Biochemist: Our target is a bacterial plasmid maintenance system killer protein, with this sequence: MNTKKVVITNKAIKDIKSLPKHIIINLRTWIATVNKIGLVNTRKLKGYHDEPLQGNRKGQRSVRLNKAYRAIYKQYDNGDIELSYIEVIEVNKHKY

The starting binder is a nanobody: QVQLVESGGGSVQAGGSLRLSCAASGQISSFNAVGWFRQAPGKEREGVAALNFIFGETYYADSVKGRFTVSLDNAKNTVYLQMNSLKPEDTALYYCAAQGGRSNYRFSPSTANYWGQGTQVTVSA

Predicted complex (target, then binder):
Amino acid sequence: MNTKKVVITNKAIKDIKSLPKHIIINLRTWIATVNKIGLVNTRKLKGYHDEPLQGNRKGQRSVRLNKAYRAIYKQYDNGDIELSYIEVIEVNKHKY
Amino acid sequence: QVQLVESGGGSVQAGGSLRLSCAASGQISSFNAVGWFRQAPGKEREGVAALNFIFGETYYADSVKGRFTVSLDNAKNTVYLQMNSLKPEDTALYYCAAQGGRSNYRFSPSTANYWGQGTQVTVSA
Repeated sequence: MNTKKVVITNKAIKDIKSLPKHIIINLRTWIATVNKIGLVNTRKLKGYHDEPLQGNRKGQRSVRLNKAYRAIYKQYDNGDIELSYIEVIEVNKHKY
Repeated sequence: QVQLVESGGGSVQAGGSLRLSCAASGQISSFNAVGWFRQAPGKEREGVAALNFIFGETYYADSVKGRFTVSLDNAKNTVYLQMNSLKPEDTALYYCAAQGGRSNYRFSPSTANYWGQGTQVTVSA
């Protein structure tokens, strides 16, 4: 099912405004691709690393913007996408 | 509530220039996008030029690219549309519009939250 629209939450808007320009460009490119060919076809493209999240974020998905950043989103039953926030991909996820 | 007030419309001959202004009662840079739409008689309202504050980008319709310039004066809280090399097909009612809050990626007539009342631009051959 192709995506009907992409909605950006207030949290995501704040996150985007603090990103480096090249990451913003990558995010915009992903959104534009989703709008043009739909989410299902966009997931077939290599490089986005679109994967479901687990645990307490089950039901959300991530798409990689580069080695350092990913976008977190939901897909609704009507085909709409909600971009929830942008996060830094942690280099070391173990806490001591 | 936010109010948008356009001014600067009028009649000019083809090849002429006009500058439209859009004064806002609220801080313009706090919106997600602000810009200009136009509607000619019998046609759909279309995007002309916009500032996108989410992505830090400027948009122009292909039909106006190179001739029109959108800009923001933060001190005056005003958005401008400089229109050069005007053509009769630029004749339309021009609207200032803004999008705030939770946002659709696209800034369009259906996603804009705030609208001015419009200012007429008429370009004679």

Numbering each chain sequentially, without an antibody scheme, where is the site?

Structural biologist: It spans a target strand, V6 to I8, and helices bearing I13, I16, L27, R28 and I31. The binder's CDR3 pairs with the strand, while CDR2 lies against the helices. All structures and binding effects here are computed, not measured.

Biochemist: How does the binder variant I54V/S103T fare against the starting sequence?

Structural biologist: About equally, by prediction. V54 still touches target I16 but loses I13, and T103 keeps the backbone hydrogen bond to target I8. The starting design remains the parent sequence, the best so far and the basis for the next variant.

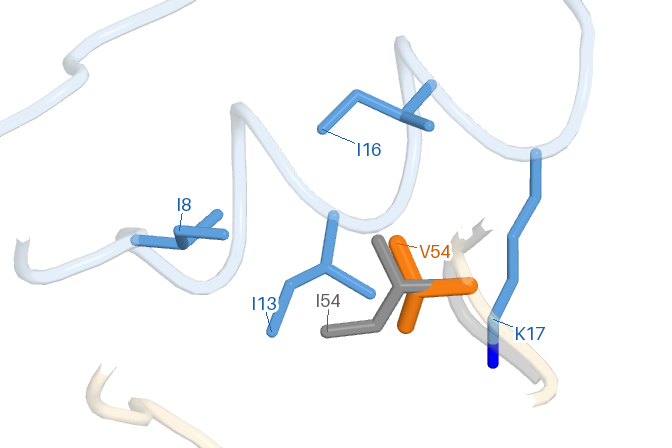
I54V, with the old side chain gray, the new one orange, and target I8, I13, I16 and K17 blue. These views use one predicted model apiece and draw its polar contacts as dashes; only those that persist from model to model count as bonds in the text.

Biochemist: Would F55L/S103I bind more weakly than the parent sequence, or more strongly?

Structural biologist: More strongly, as modelled, so both are carried forward. The smaller L55 keeps target I8, L27 and R28 but gives up I16, I24 and I31. Its backbone and that of G56 now hydrogen-bond to R28. I103 adds hydrophobic packing on target I8 and I13, which serine lacks. Binder R102 gains target T9, and binder Y105 trades R28 for A32. Either substitution could be responsible.

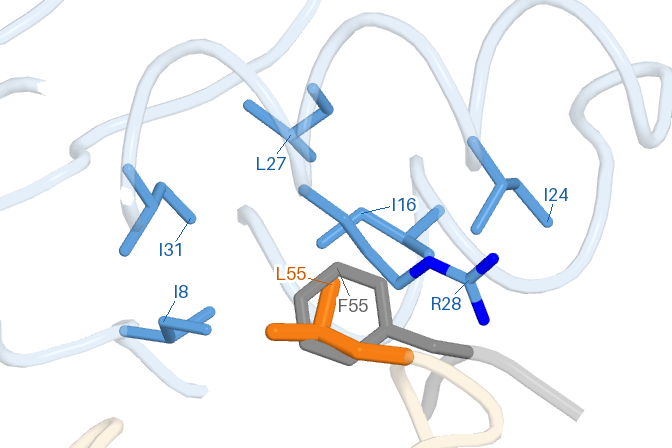
F55L among target I8, I16, I24, L27, R28 and I31.

Biochemist: Would N104A help or hurt the interaction?

Structural biologist: Neither, in the prediction, so N104 stays. Both residues rest against target K5, suggesting that the amide adds little.

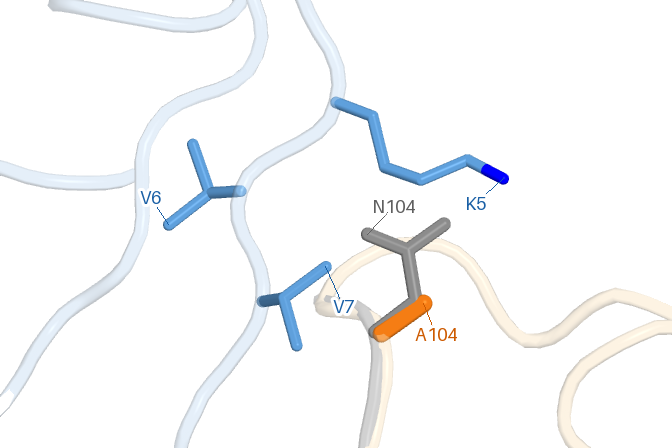
N104A beside target K5, V6 and V7.

Biochemist: Does R106S retain, exceed or fall short of the parent sequence's binding?

Structural biologist: It is predicted to fall far short. R106 lies against target N35, and with serine the binder has no reliable placement. Serine may be too short to reach that helix.

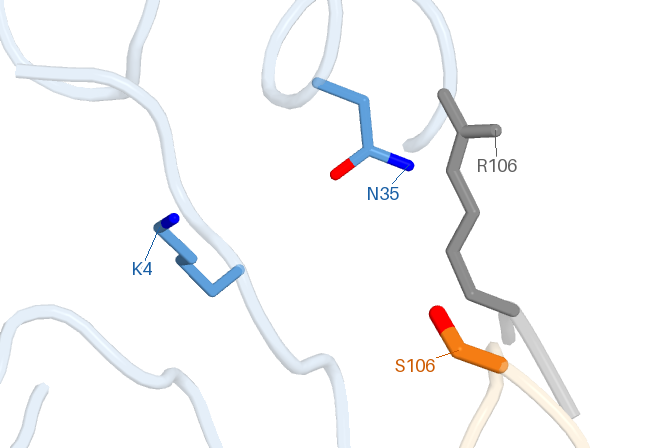
R106S near target K4 and N35.

Biochemist: In deciding what to keep, should we expect I103Y/Y105G to bind worse?

Structural biologist: No, predicted binding is about the same, and the parent sequence stands. Y103 keeps its backbone bond and packing with target I8 but loses I13. Glycine gives up Y105's backbone bond to target V6 and its packing on V6, I31, A32 and N35, merely grazing the strand. Binder L55 and R102 also shed contacts. Why these losses cost so little is unclear.

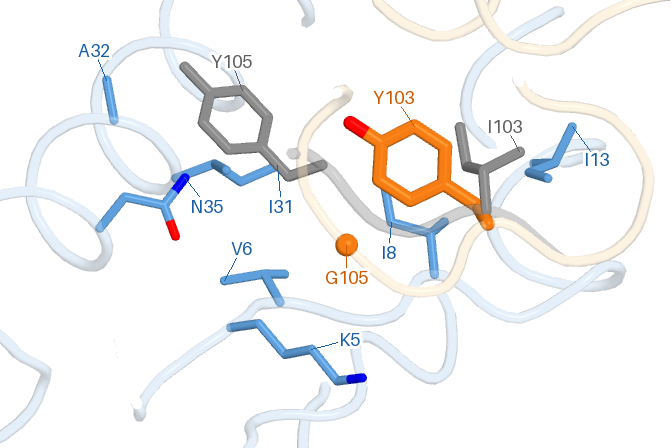
I103Y/Y105G with target V6, I8, I13, I31, A32 and N35.

Biochemist: Does I54V/Q99K represent an improvement?

Structural biologist: Yes, a predicted improvement, and it becomes the parent sequence. Valine touches target I13 and I16 just as isoleucine does, and neither residue at 99 makes a lasting target contact, so the contacts leave the gain unexplained.

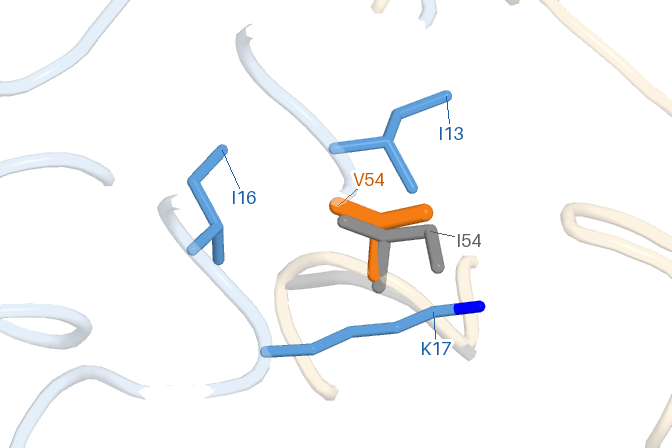
I54V beside target I13, I16 and K17.

Biochemist: How does L55N/R102N fare by comparison?

Structural biologist: Far worse, with no dependable complex predicted. In the parent sequence, L55 nestles among target I8, L27, R28 and I31, while R102 touches T9, makes a backbone hydrogen bond to N10 and forms a salt bridge with E82. Asparagine plausibly suits neither role, being polar at a greasy patch and uncharged near E82.

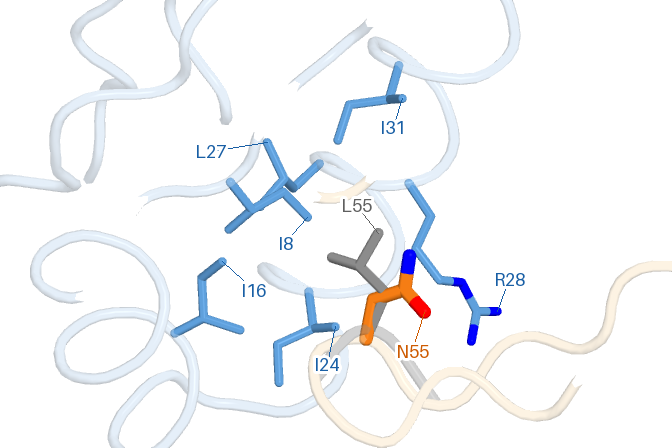
L55N laid onto the parent sequence's pose, among target I8, L27, R28 and I31.

Biochemist: Would I103W/R106Q bind more weakly or more strongly?

Structural biologist: Much more weakly, by prediction, and no clear binding mode emerges. Tryptophan may crowd the strand where I103 pairs with target I8. R106 only brushes target N35 here, but the serine result suggests that losing the arginine could matter too.

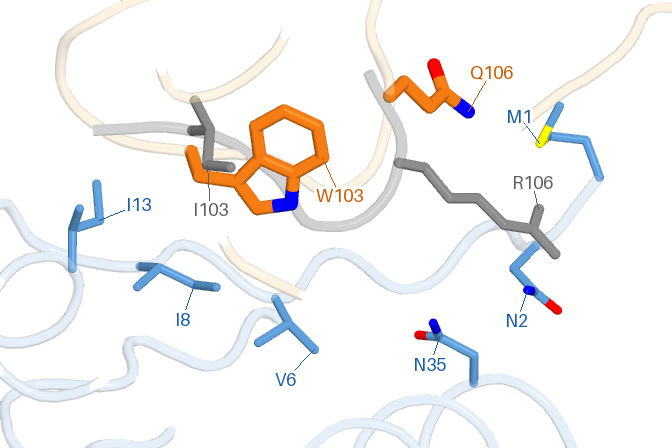
I103W/R106Q with target V6, I8, I13 and N35.

Biochemist: Would E57R help or hurt?

Structural biologist: It is expected to hurt badly. E57 lies against target R28, and the variant finds no convincing placement. Swapping a negative charge for a positive one beside that arginine probably causes repulsion.

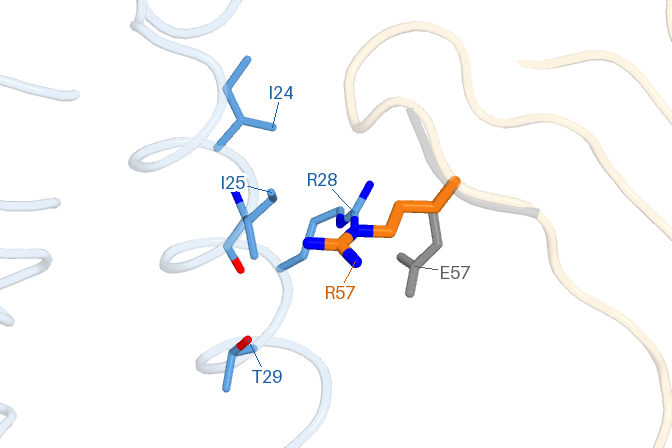
E57R laid onto the parent sequence's pose, near target I24, I25, R28 and T29.

Biochemist: Does V54I retain, exceed or fall short of the parent sequence's binding?

Structural biologist: It falls far short in the prediction. Isoleucine still contacts target I13 and I16, but binder N32 loses its hold on I13. The extra carbon may shift how the loops sit. This reversal isolates a preference for valine in the present background, although I54V/S103T shows no advantage in the starting one.

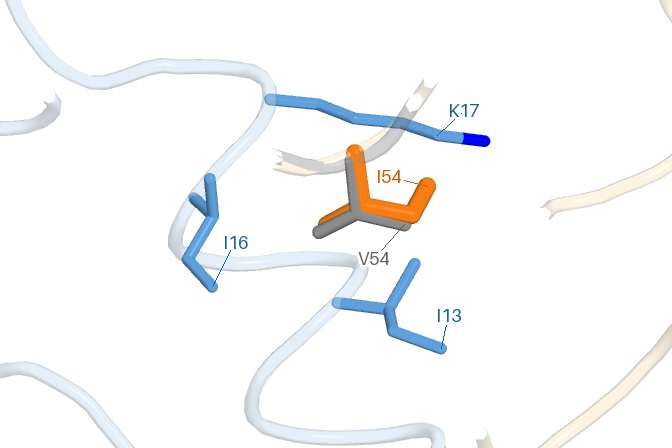
V54I beside target I13, I16 and K17.

Biochemist: Should V54I/R102Y bind worse than the parent sequence?

Structural biologist: Yes, far worse as modelled, with no trustworthy pose. Tyrosine cannot reproduce R102's salt bridge to target E82, but V54I is already damaging alone, so the tyrosine's share is unknown.

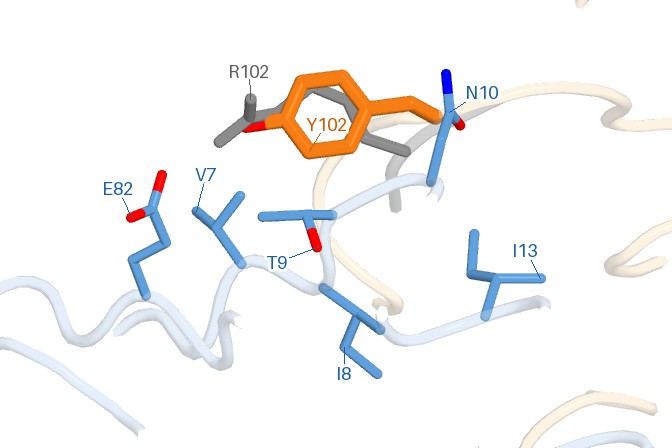
R102Y near target V7, T9, N10 and E82.

Biochemist: Is Y105W an improvement?

Structural biologist: No, a predicted regression. Tryptophan keeps the backbone bond to target V6 and the contacts with I31 and N35, and even adds packing on V6. The contacts do not account for the decline.

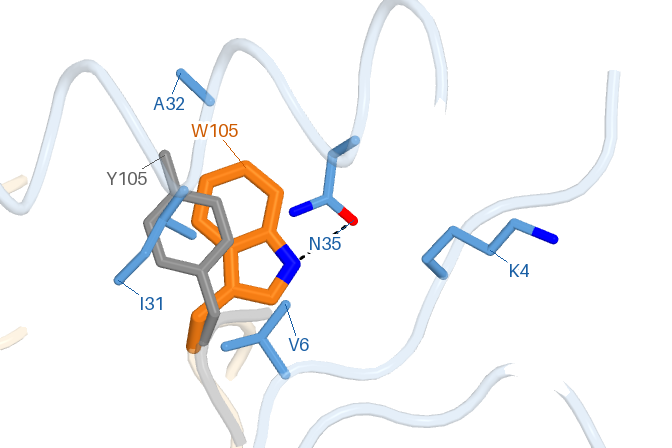
Y105W among target K4, V6, I31, A32 and N35.

Biochemist: How does L55R/R102Q fare against the target?

Structural biologist: Far worse than the parent sequence, by prediction, and its placement is uncertain. Arginine would bring charge into leucine's hydrophobic niche next to target R28, while glutamine removes the charge facing target E82. Either could explain it.

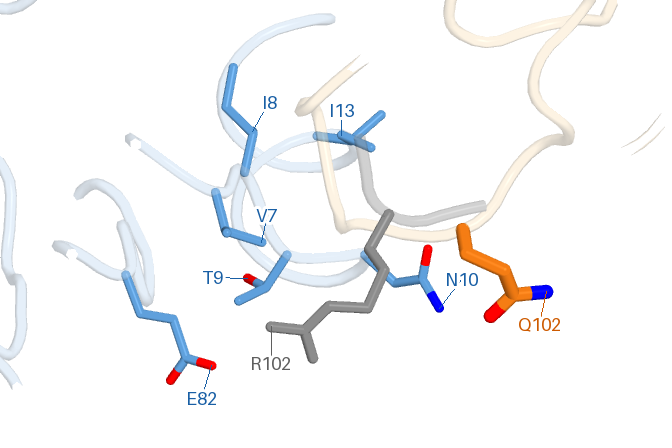
R102Q laid onto the parent sequence's pose, near target T9, N10 and E82.

Biochemist: Would T111D bind more weakly or more strongly?

Structural biologist: More strongly, as computed, making this the parent sequence. Neither threonine nor aspartate at this CDR3 position steadily touches the target, though binder N104 regains contact with target K5. The effect may be indirect, through loop shape or overall charge.

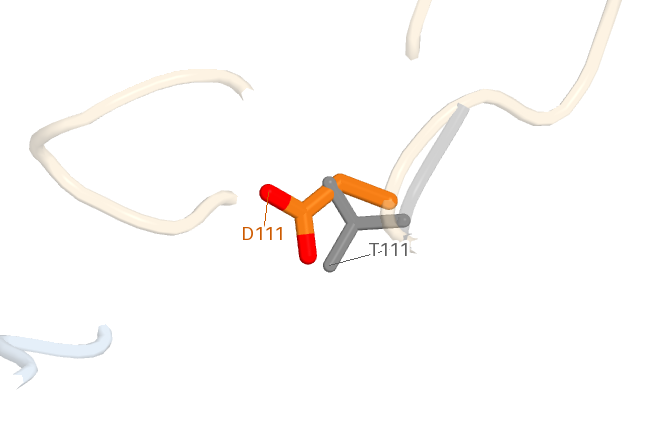
T111D, with no target residue close enough to be drawn.

Biochemist: Would E57D/Y105R help or hurt?

Structural biologist: Hurt greatly, according to the prediction. The shorter D57 still touches target R28 but loses the salt bridge. R105 keeps the backbone bond to target V6 and the I31 contact, and hydrogen-bonds to N35, yet loses the ring's packing on V6, A32 and N35. Both losses may contribute.

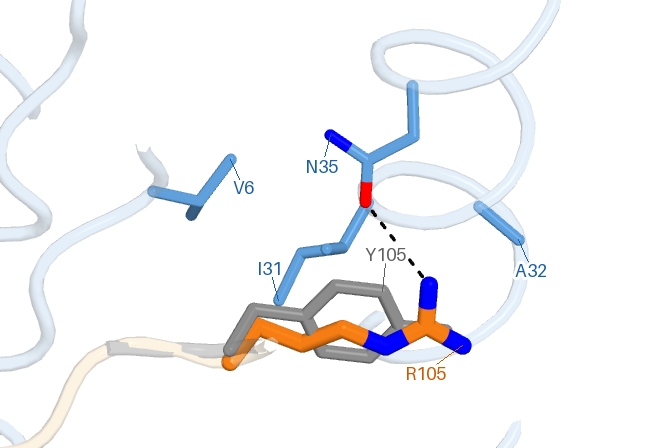
Y105R among target V6, I31, A32 and N35.

Biochemist: Does N32M/R102M retain, exceed or fall short of the parent sequence's binding?

Structural biologist: It is predicted to fall far short, without a well-defined complex. In the parent sequence, N32 in CDR1 touches target I13, and R102 meets T9 and N10, here without the E82 salt bridge. Methionine may suit these polar positions poorly, but neither substitution is tested alone.

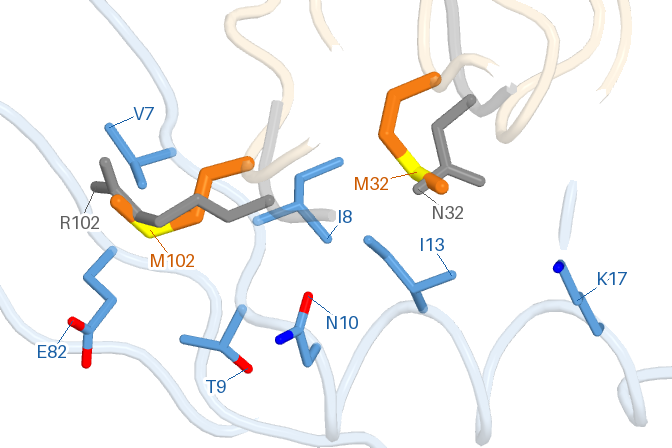
N32M/R102M with target T9, N10, I13, K17 and E82.

Biochemist: Which design is best overall?

Structural biologist: The one carrying I54V/F55L/Q99K/S103I/T111D, which has a confidently modelled interface and is predicted to bind far better than the start: QVQLVESGGGSVQAGGSLRLSCAASGQISSFNAVGWFRQAPGKEREGVAALNFVLGETYYADSVKGRFTVSLDNAKNTVYLQMNSLKPEDTALYYCAAKGGRINYRFSPSDANYWGQGTQVTVSA

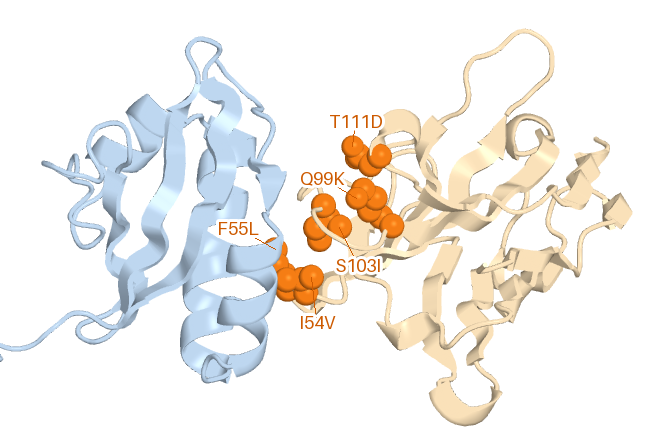
The whole final complex, with the target pale blue, the binder pale orange and the side chains that differ from the start as orange spheres.

Biochemist: What does this target want from a binder?

Structural biologist: The predictions favor backbone pairing along its strand and moderately sized hydrophobic side chains against its helices. In CDR2, that means valine at 54 on target I13 and I16, leucine at 55 among I8, L27 and I31, and glutamate at 57, long enough to form a salt bridge with target R28. The backbone at 55 and 56 also holds that arginine.

In CDR3, positions 103 and 105 pair with target I8 and V6. Isoleucine and tyrosine serve well there, although tyrosine with glycine does about equally in an earlier background, and 104 tolerates alanine. The predictions favor keeping R106 near target N35, and probably R102 and N32, whose replacements are only seen alongside other substitutions. Away from the interface, D111 helps, while K99's own contribution is unresolved.

They disfavor positive charge at 57, serine at 106, tryptophan at 105 and a return to isoleucine at 54. On the less direct evidence of paired substitutions, polar or charged residues at 55 are also best avoided.